# Designing a minibinder for a methylated-DNA--protein-cysteine methyltransferase

The target is methylated-DNA--protein-cysteine methyltransferase from Cellvibrionales, possibly a single domain of it.

Target sequence: MTIHALAMESPLGKLQLVSEADYLIELNWEGAHKVLNSTARSEPVVLTTAAHELSQFFSGQRYEFSVPIKPKGTAFQLSVWRELQAIPWGMTCSYRDIAERLGKPTGSRAVGGAVGRNPIPVIIPCHRIVGASGALTGFSGGLQNKKILLECEGNRL

Starting binder sequence: MSEEERDRATRESKGGRFSYRDLKRIVAKARRAERENVKRRFILSALKIAEFLGKKGVIDISKHLEAIRRAKAEEGDPEEHVDALEELIASQ

All structures here are predictions, and every outcome is computed from their interfaces rather than measured.

## Helix 3 beside the target's Tyr63 and Trp89

Round 1 puts isoleucine in place of the binder's Arg41, and the variant underperforms in silico. Each round is compared with the parent, the best design so far, which for now is the starting binder. There, Arg41 on helix 3 lies against the target's Tyr63 and Trp89. With isoleucine, the complex cannot be modelled reliably. A short side chain that branches close to the backbone may be unable to follow arginine's path along those rings.

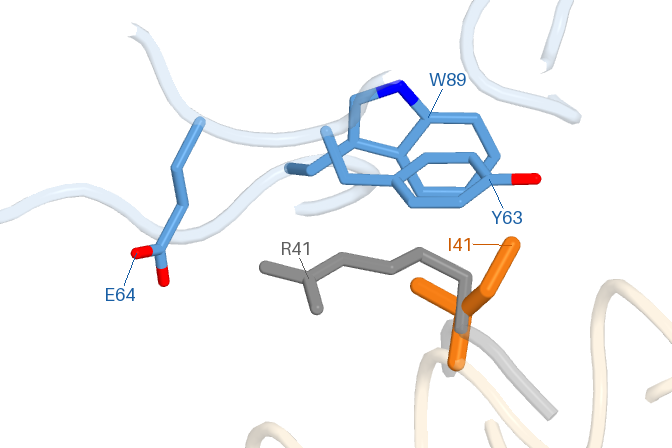
Isoleucine in place of the binder's Arg41, near the target's Tyr63, Glu64 and Trp89, with the old side chain in gray, the new one in orange and target residues in blue. In every panel, a dashed line is a polar contact in that particular model; the text counts only contacts that most of the models share.

Round 2 combines leucine in place of Phe18, asparagine in place of Phe42 and valine in place of Ser45. It ranks far lower. In the parent, the binder's loop residue Phe18 rests on the target's Pro88 and Met91. On helix 3, Phe42 covers the target's Trp89, Gly90 and Gly154, while Ser45 hydrogen-bonds to the Trp89 backbone. The variant has no dependable placement on the target, and with packing and hydrogen bonding altered together, no single substitution can be blamed.

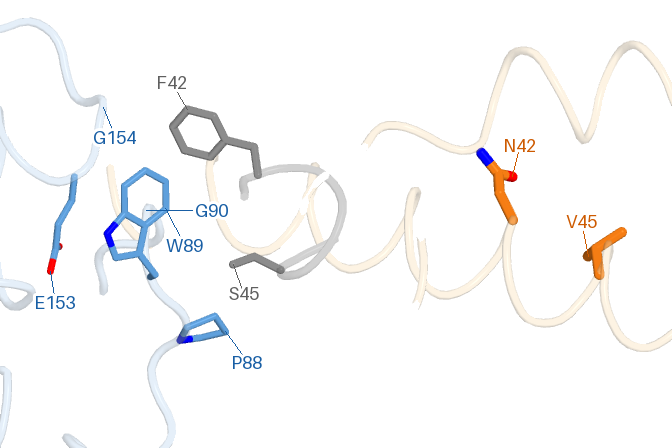
Asparagine in place of Phe42 and valine in place of Ser45, laid onto the parent's pose near the target's Pro88, Trp89, Gly90 and Gly154.

With aspartate in place of Ser45, round 3 comes out behind in the prediction. Serine's hydroxyl can either donate or accept a hydrogen bond at the target's Trp89 backbone, whereas charged aspartate only accepts and is costly to bury. That may be the difficulty, although the new pose is too uncertain to show it.

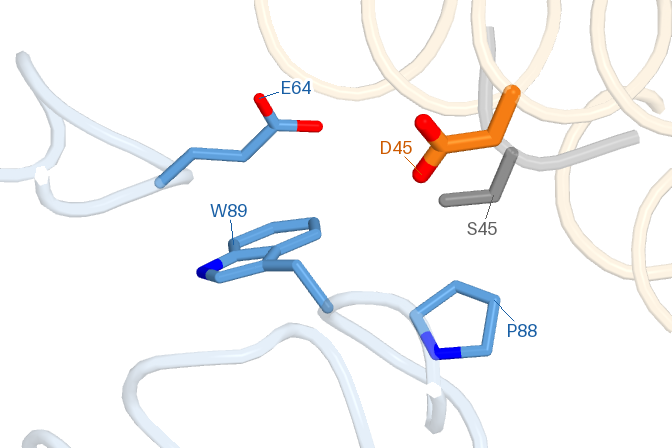
Aspartate in place of Ser45, near the target's Glu64, Pro88 and Trp89.

Round 4 tries glutamine in place of Arg41 and ranks about level with the parent. Glutamine touches the target's Tyr63 and Trp89 just as arginine does. Set beside round 1, this suggests that reach and shape matter more here than positive charge. The starting design remains the parent.

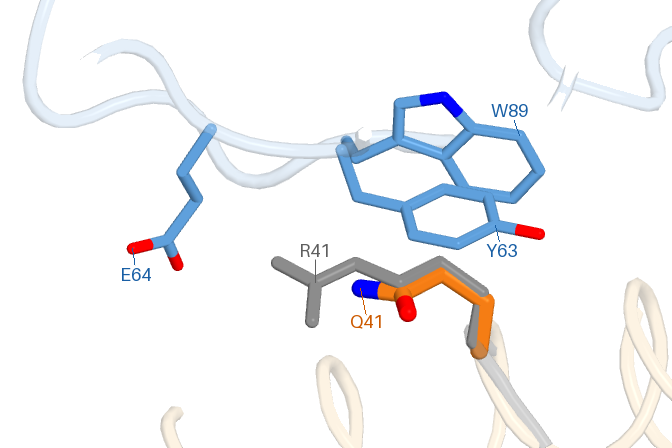
Glutamine in place of Arg41, near the target's Tyr63, Glu64 and Trp89.

## The binder's loop at the target's Glu83 and Arg101

Lysine takes the place of Arg17 in round 5, and the design ranks lower. The binder's Arg17 forms a salt bridge with the target's Glu83, leans on Ala86 and makes a backbone hydrogen bond to Arg101. Lysine keeps the latter two and also packs against Arg101, but the salt bridge disappears. Keeping the charge is apparently not enough: arginine's longer reach and broad guanidinium group probably suit Glu83 better.

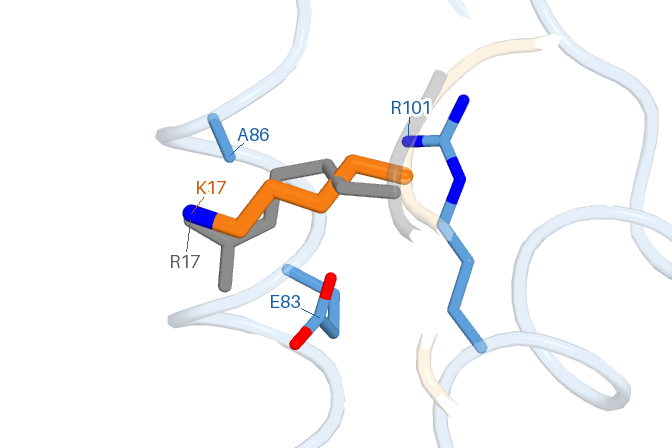
Lysine in place of Arg17, near the target's Glu83, Ala86 and Arg101.

## Around the target's Trp89 and Gly154

Round 6 places valine where the binder has Phe42, and the variant outperforms the parent in silico by a wide margin. Phenylalanine spans the target's Trp89, Gly90 and Gly154, while valine touches only Trp89. The binder's Lys29, on helix 2, now packs against Gly90 and Gly154 and gains a hydrogen bond to the backbone of the target's Glu153. The likely explanation is that the ring occupies space that lysine can use better, so a residue's own contacts tell only part of its story. This design becomes the parent, and Val42 is carried forward.

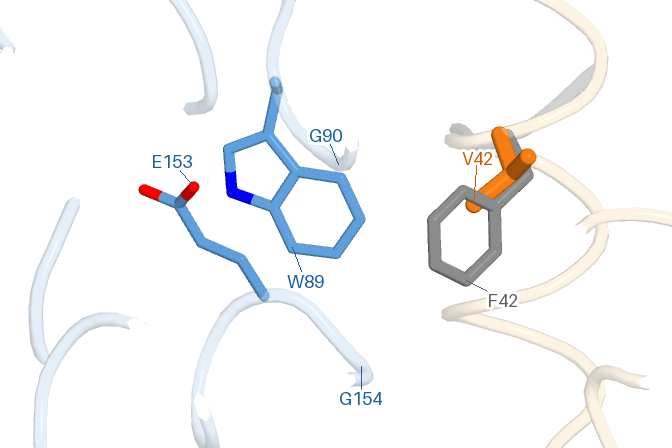
Valine in place of Phe42, near the target's Trp89, Gly90, Glu153 and Gly154.

Round 7 brings glutamate in place of Gly15, histidine in place of Arg17 and tryptophan in place of Val38. It comes out far behind in the prediction. Position 15, in the binder's loop, makes no lasting contact in either form. His17 trades the salt bridge with the target's Glu83 for a hydrogen bond and leaves Ala86. On helix 3, Trp38 keeps valine's contact with the target's Trp89 and extends to Gly154, which the binder's Lys29 no longer touches. The whole binder also shifts, making the individual effects hard to separate.

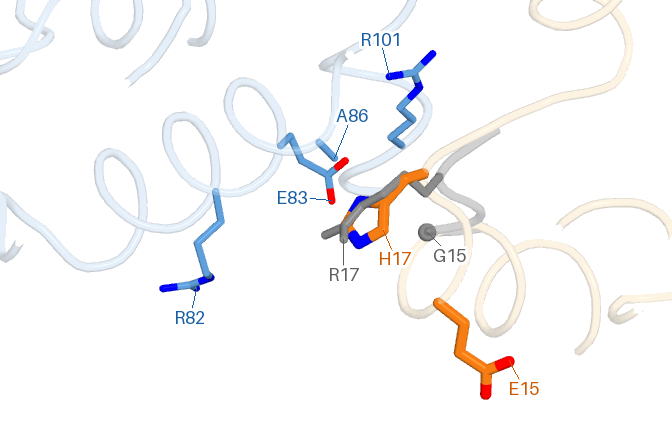
Histidine in place of Arg17 and glutamate in place of Gly15, with the target's Arg82, Glu83, Ala86 and Arg101.

Round 8 makes one substitution, tryptophan in place of Val38, and ranks lower. Again the indole touches the target's Gly154 as well as Trp89, so the contacts show no obvious loss. Crowding is a plausible cause, since removing a ring from this same patch helps in round 6. The drop is smaller than in round 7, suggesting that the loop substitutions add to the cost there.

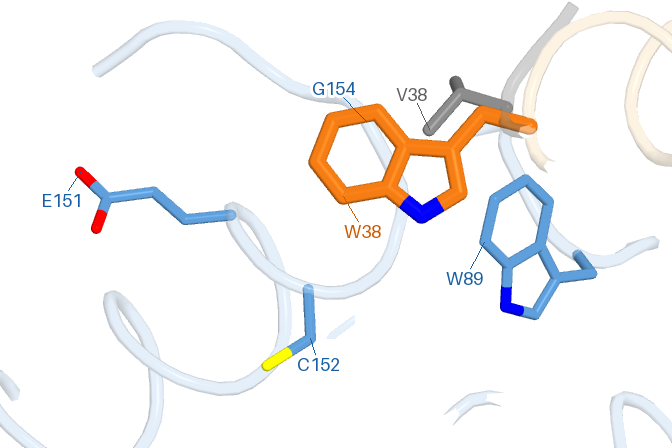
Tryptophan in place of Val38, near the target's Trp89, Cys152 and Gly154.

## The loop and helices along the target's Ala86 to Met91 stretch

In round 9, tyrosines take the place of Arg17 and Phe18, and methionine that of Arg41. The combination underperforms in silico. The binder's Tyr17 touches the target's Glu83 but cannot form a salt bridge, while Tyr18 adds Ala86 to its contact with Pro88. Met41 spreads beyond the target's Tyr63 and Trp89 to Gln61 and Arg62, and the binder's Leu44 settles against Tyr63. The lost charge pair may outweigh this extra packing, but the round cannot judge each substitution separately.

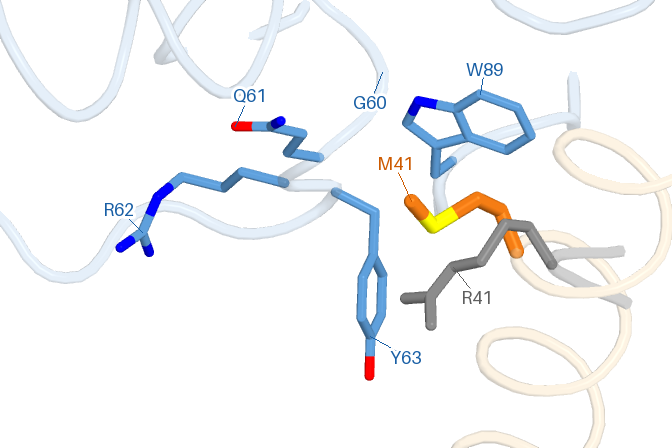
Methionine in place of Arg41, near the target's Gln61, Arg62, Tyr63 and Trp89.

Round 10 uses valine in place of Ile26, arginine in place of Lys29 and serine in place of Val38, and it ranks much lower. In the parent, Ile26 on helix 2 packs against the target's Met91, and Val38 against Trp89. Lys29 hydrogen-bonds to the target's Asn155 and to the backbones of Gly90 and Glu153. No trustworthy pose emerges for the variant. Trimming the hydrophobic side chains could loosen the packing, and arginine may not fit where lysine's compact tip does.

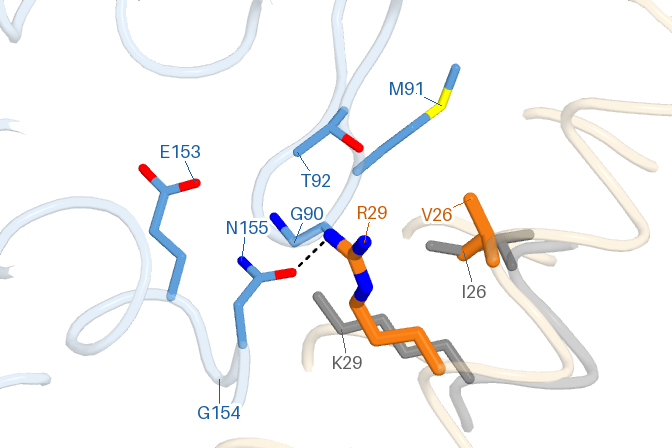
Arginine in place of Lys29 and valine in place of Ile26, near the target's Gly90, Met91, Glu153, Gly154 and Asn155.

Glutamine in place of Asn37, in round 11, leaves the prediction essentially unchanged. This helix 3 asparagine only grazes the target's Tyr63 in the parent, and the longer amide finds no stable partner. There seems to be little to lose here, and the parent is kept.

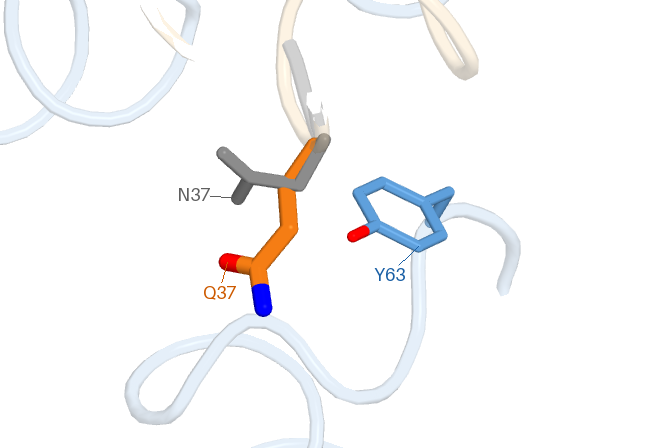
Glutamine in place of Asn37, near the target's Tyr63.

Round 12 introduces methionine in place of Gly16, histidine in place of Asp22 and glycine in place of Lys29. The prediction puts it far behind. The parent's loop residue Gly16 just brushes the target's Arg101, while Asp22 on helix 2 forms a salt bridge with Arg101 and packs against Met91. The variant cannot be placed with confidence. Glycine removes all of Lys29's side-chain hydrogen bonds and tends to destabilize helices, making it a reasonable suspect, though the other substitutions may contribute.

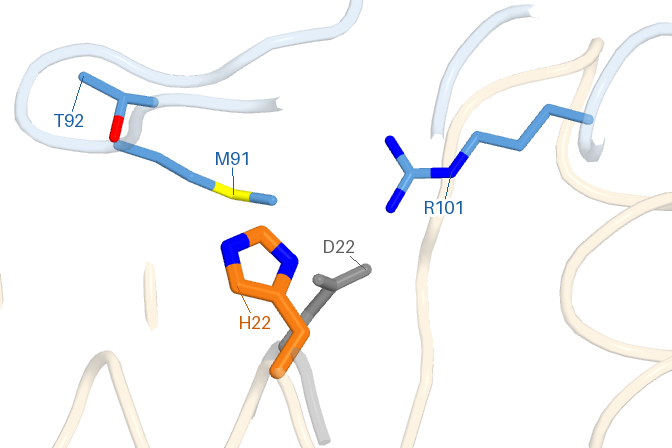
Histidine in place of Asp22, laid onto the parent's pose near the target's Met91, Thr92 and Arg101.

## Along helix 3 and the binder's loop

Round 13 reverses a charge on helix 3, with glutamate in place of Lys56, and performs about the same in silico. Neither side chain engages the target consistently, which probably explains the tolerance. Elsewhere, the binder's Val38 picks up a contact with the target's Gly154, to no clear benefit. The parent is unchanged.

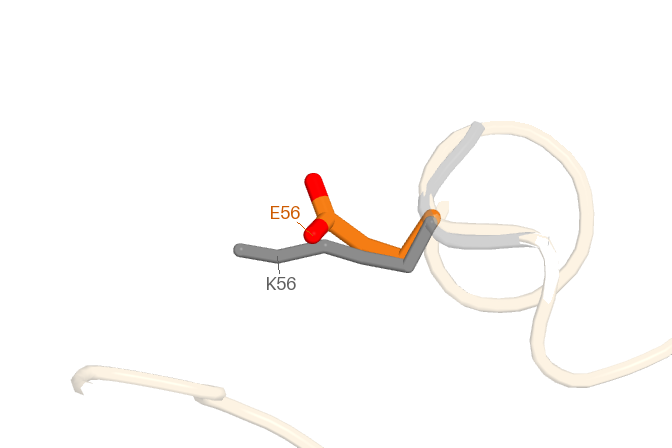
Glutamate in place of Lys56, with no target residue close enough to be drawn.

Round 14 has tyrosine in place of Arg17, on its own, and comes out behind in the prediction. The binder moves, and tyrosine rests against the target's Arg101, giving up the Glu83 salt bridge, the Ala86 packing and the backbone hydrogen bond. This substitution could account for round 9's result. Lysine, histidine and tyrosine all lose the salt bridge, which points to it as arginine's main advantage.

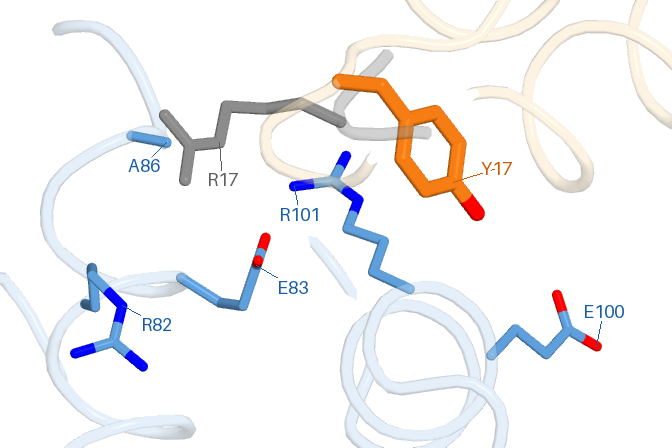
Tyrosine in place of Arg17, near the target's Glu83, Ala86, Glu100 and Arg101.

Round 15 joins asparagine in place of Arg35, tyrosine in place of Arg41 and glutamate in place of Lys56. It ranks far higher and becomes the parent, with all three substitutions retained. The binder's Tyr41 keeps the contacts with the target's Tyr63 and Trp89, and also packs against Gly60 and Arg62 and hydrogen-bonds to their backbones. A ring tipped with a hydroxyl suits this mix of aromatic surface and exposed backbone.

Nearby, the binder's Asn37 hydrogen-bonds to the target's Gly60 backbone, Leu44 meets Tyr63 and Val38 meets Gly154, while Asp22 loses its salt bridge with Arg101. Loop position 35 and helix position 56 have no persistent target contact before or after, and Glu56 alone makes little difference in round 13. Tyr41 is therefore the likeliest source of the gain, but no variant separates it from Asn35.

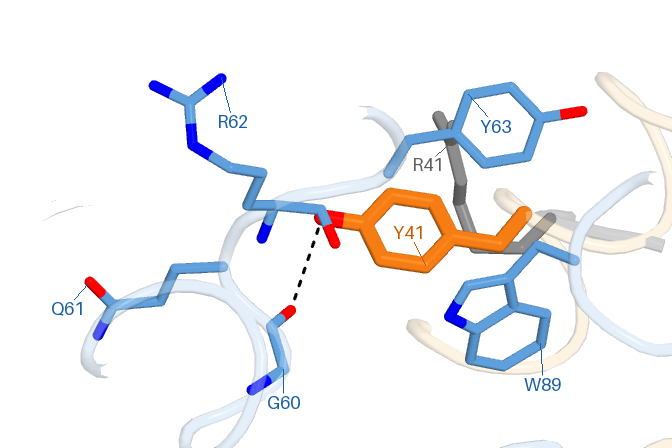
Tyrosine in place of Arg41, near the target's Gly60, Gln61, Arg62, Tyr63 and Trp89.

## The whole interface

The round 15 design is the best overall. It carries Asn35, Tyr41, Val42 and Glu56, ranks far above the starting binder and has a confidently predicted interface.

Final binder sequence: MSEEERDRATRESKGGRFSYRDLKRIVAKARRAENENVKRYVILSALKIAEFLGKEGVIDISKHLEAIRRAKAEEGDPEEHVDALEELIASQ

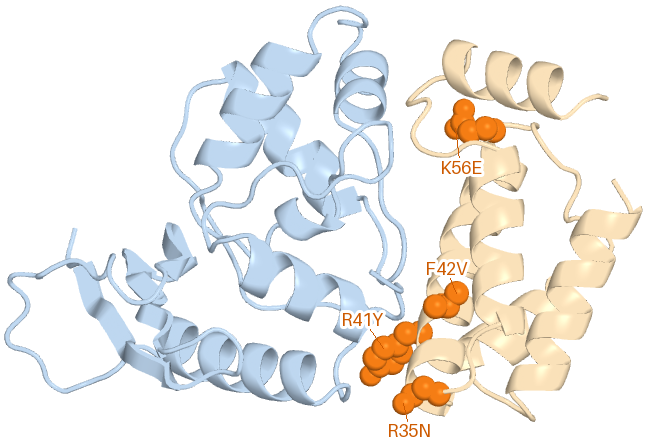
The final complex, with the target in pale blue, the binder in pale orange and the side chains that differ from the start as orange spheres.

The predictions favor a binder whose helix 3 lies across the target's Tyr63 and Trp89. Binder position 41 needs reach: arginine and glutamine serve about equally, isoleucine fares worse, and the best design has a tyrosine extending to the target's Gly60 and Arg62 backbones. At binder positions 38 and 42, small hydrophobic valines are preferred, probably because they cover Trp89 while leaving room for Lys29 to hydrogen-bond to the target's Gly90, Glu153 and Asn155. Lys29 looks worth keeping, although it is only ever changed alongside other residues.

The models also favor the binder's Arg17 opposite the target's Glu83, and a small hydroxyl at position 45 beside the Trp89 backbone. The binder's Phe18, Ile26 and Ile49 supply hydrophobic cover for the target's Pro88 and Met91, and its Lys48 pairs with Glu64, though none is tested alone. Binder positions 37 and 56 tolerate the substitutions tried. The predictions argue against bulky rings at 38 or 42, aspartate at 45, and any replacement at 17 that gives up the salt bridge.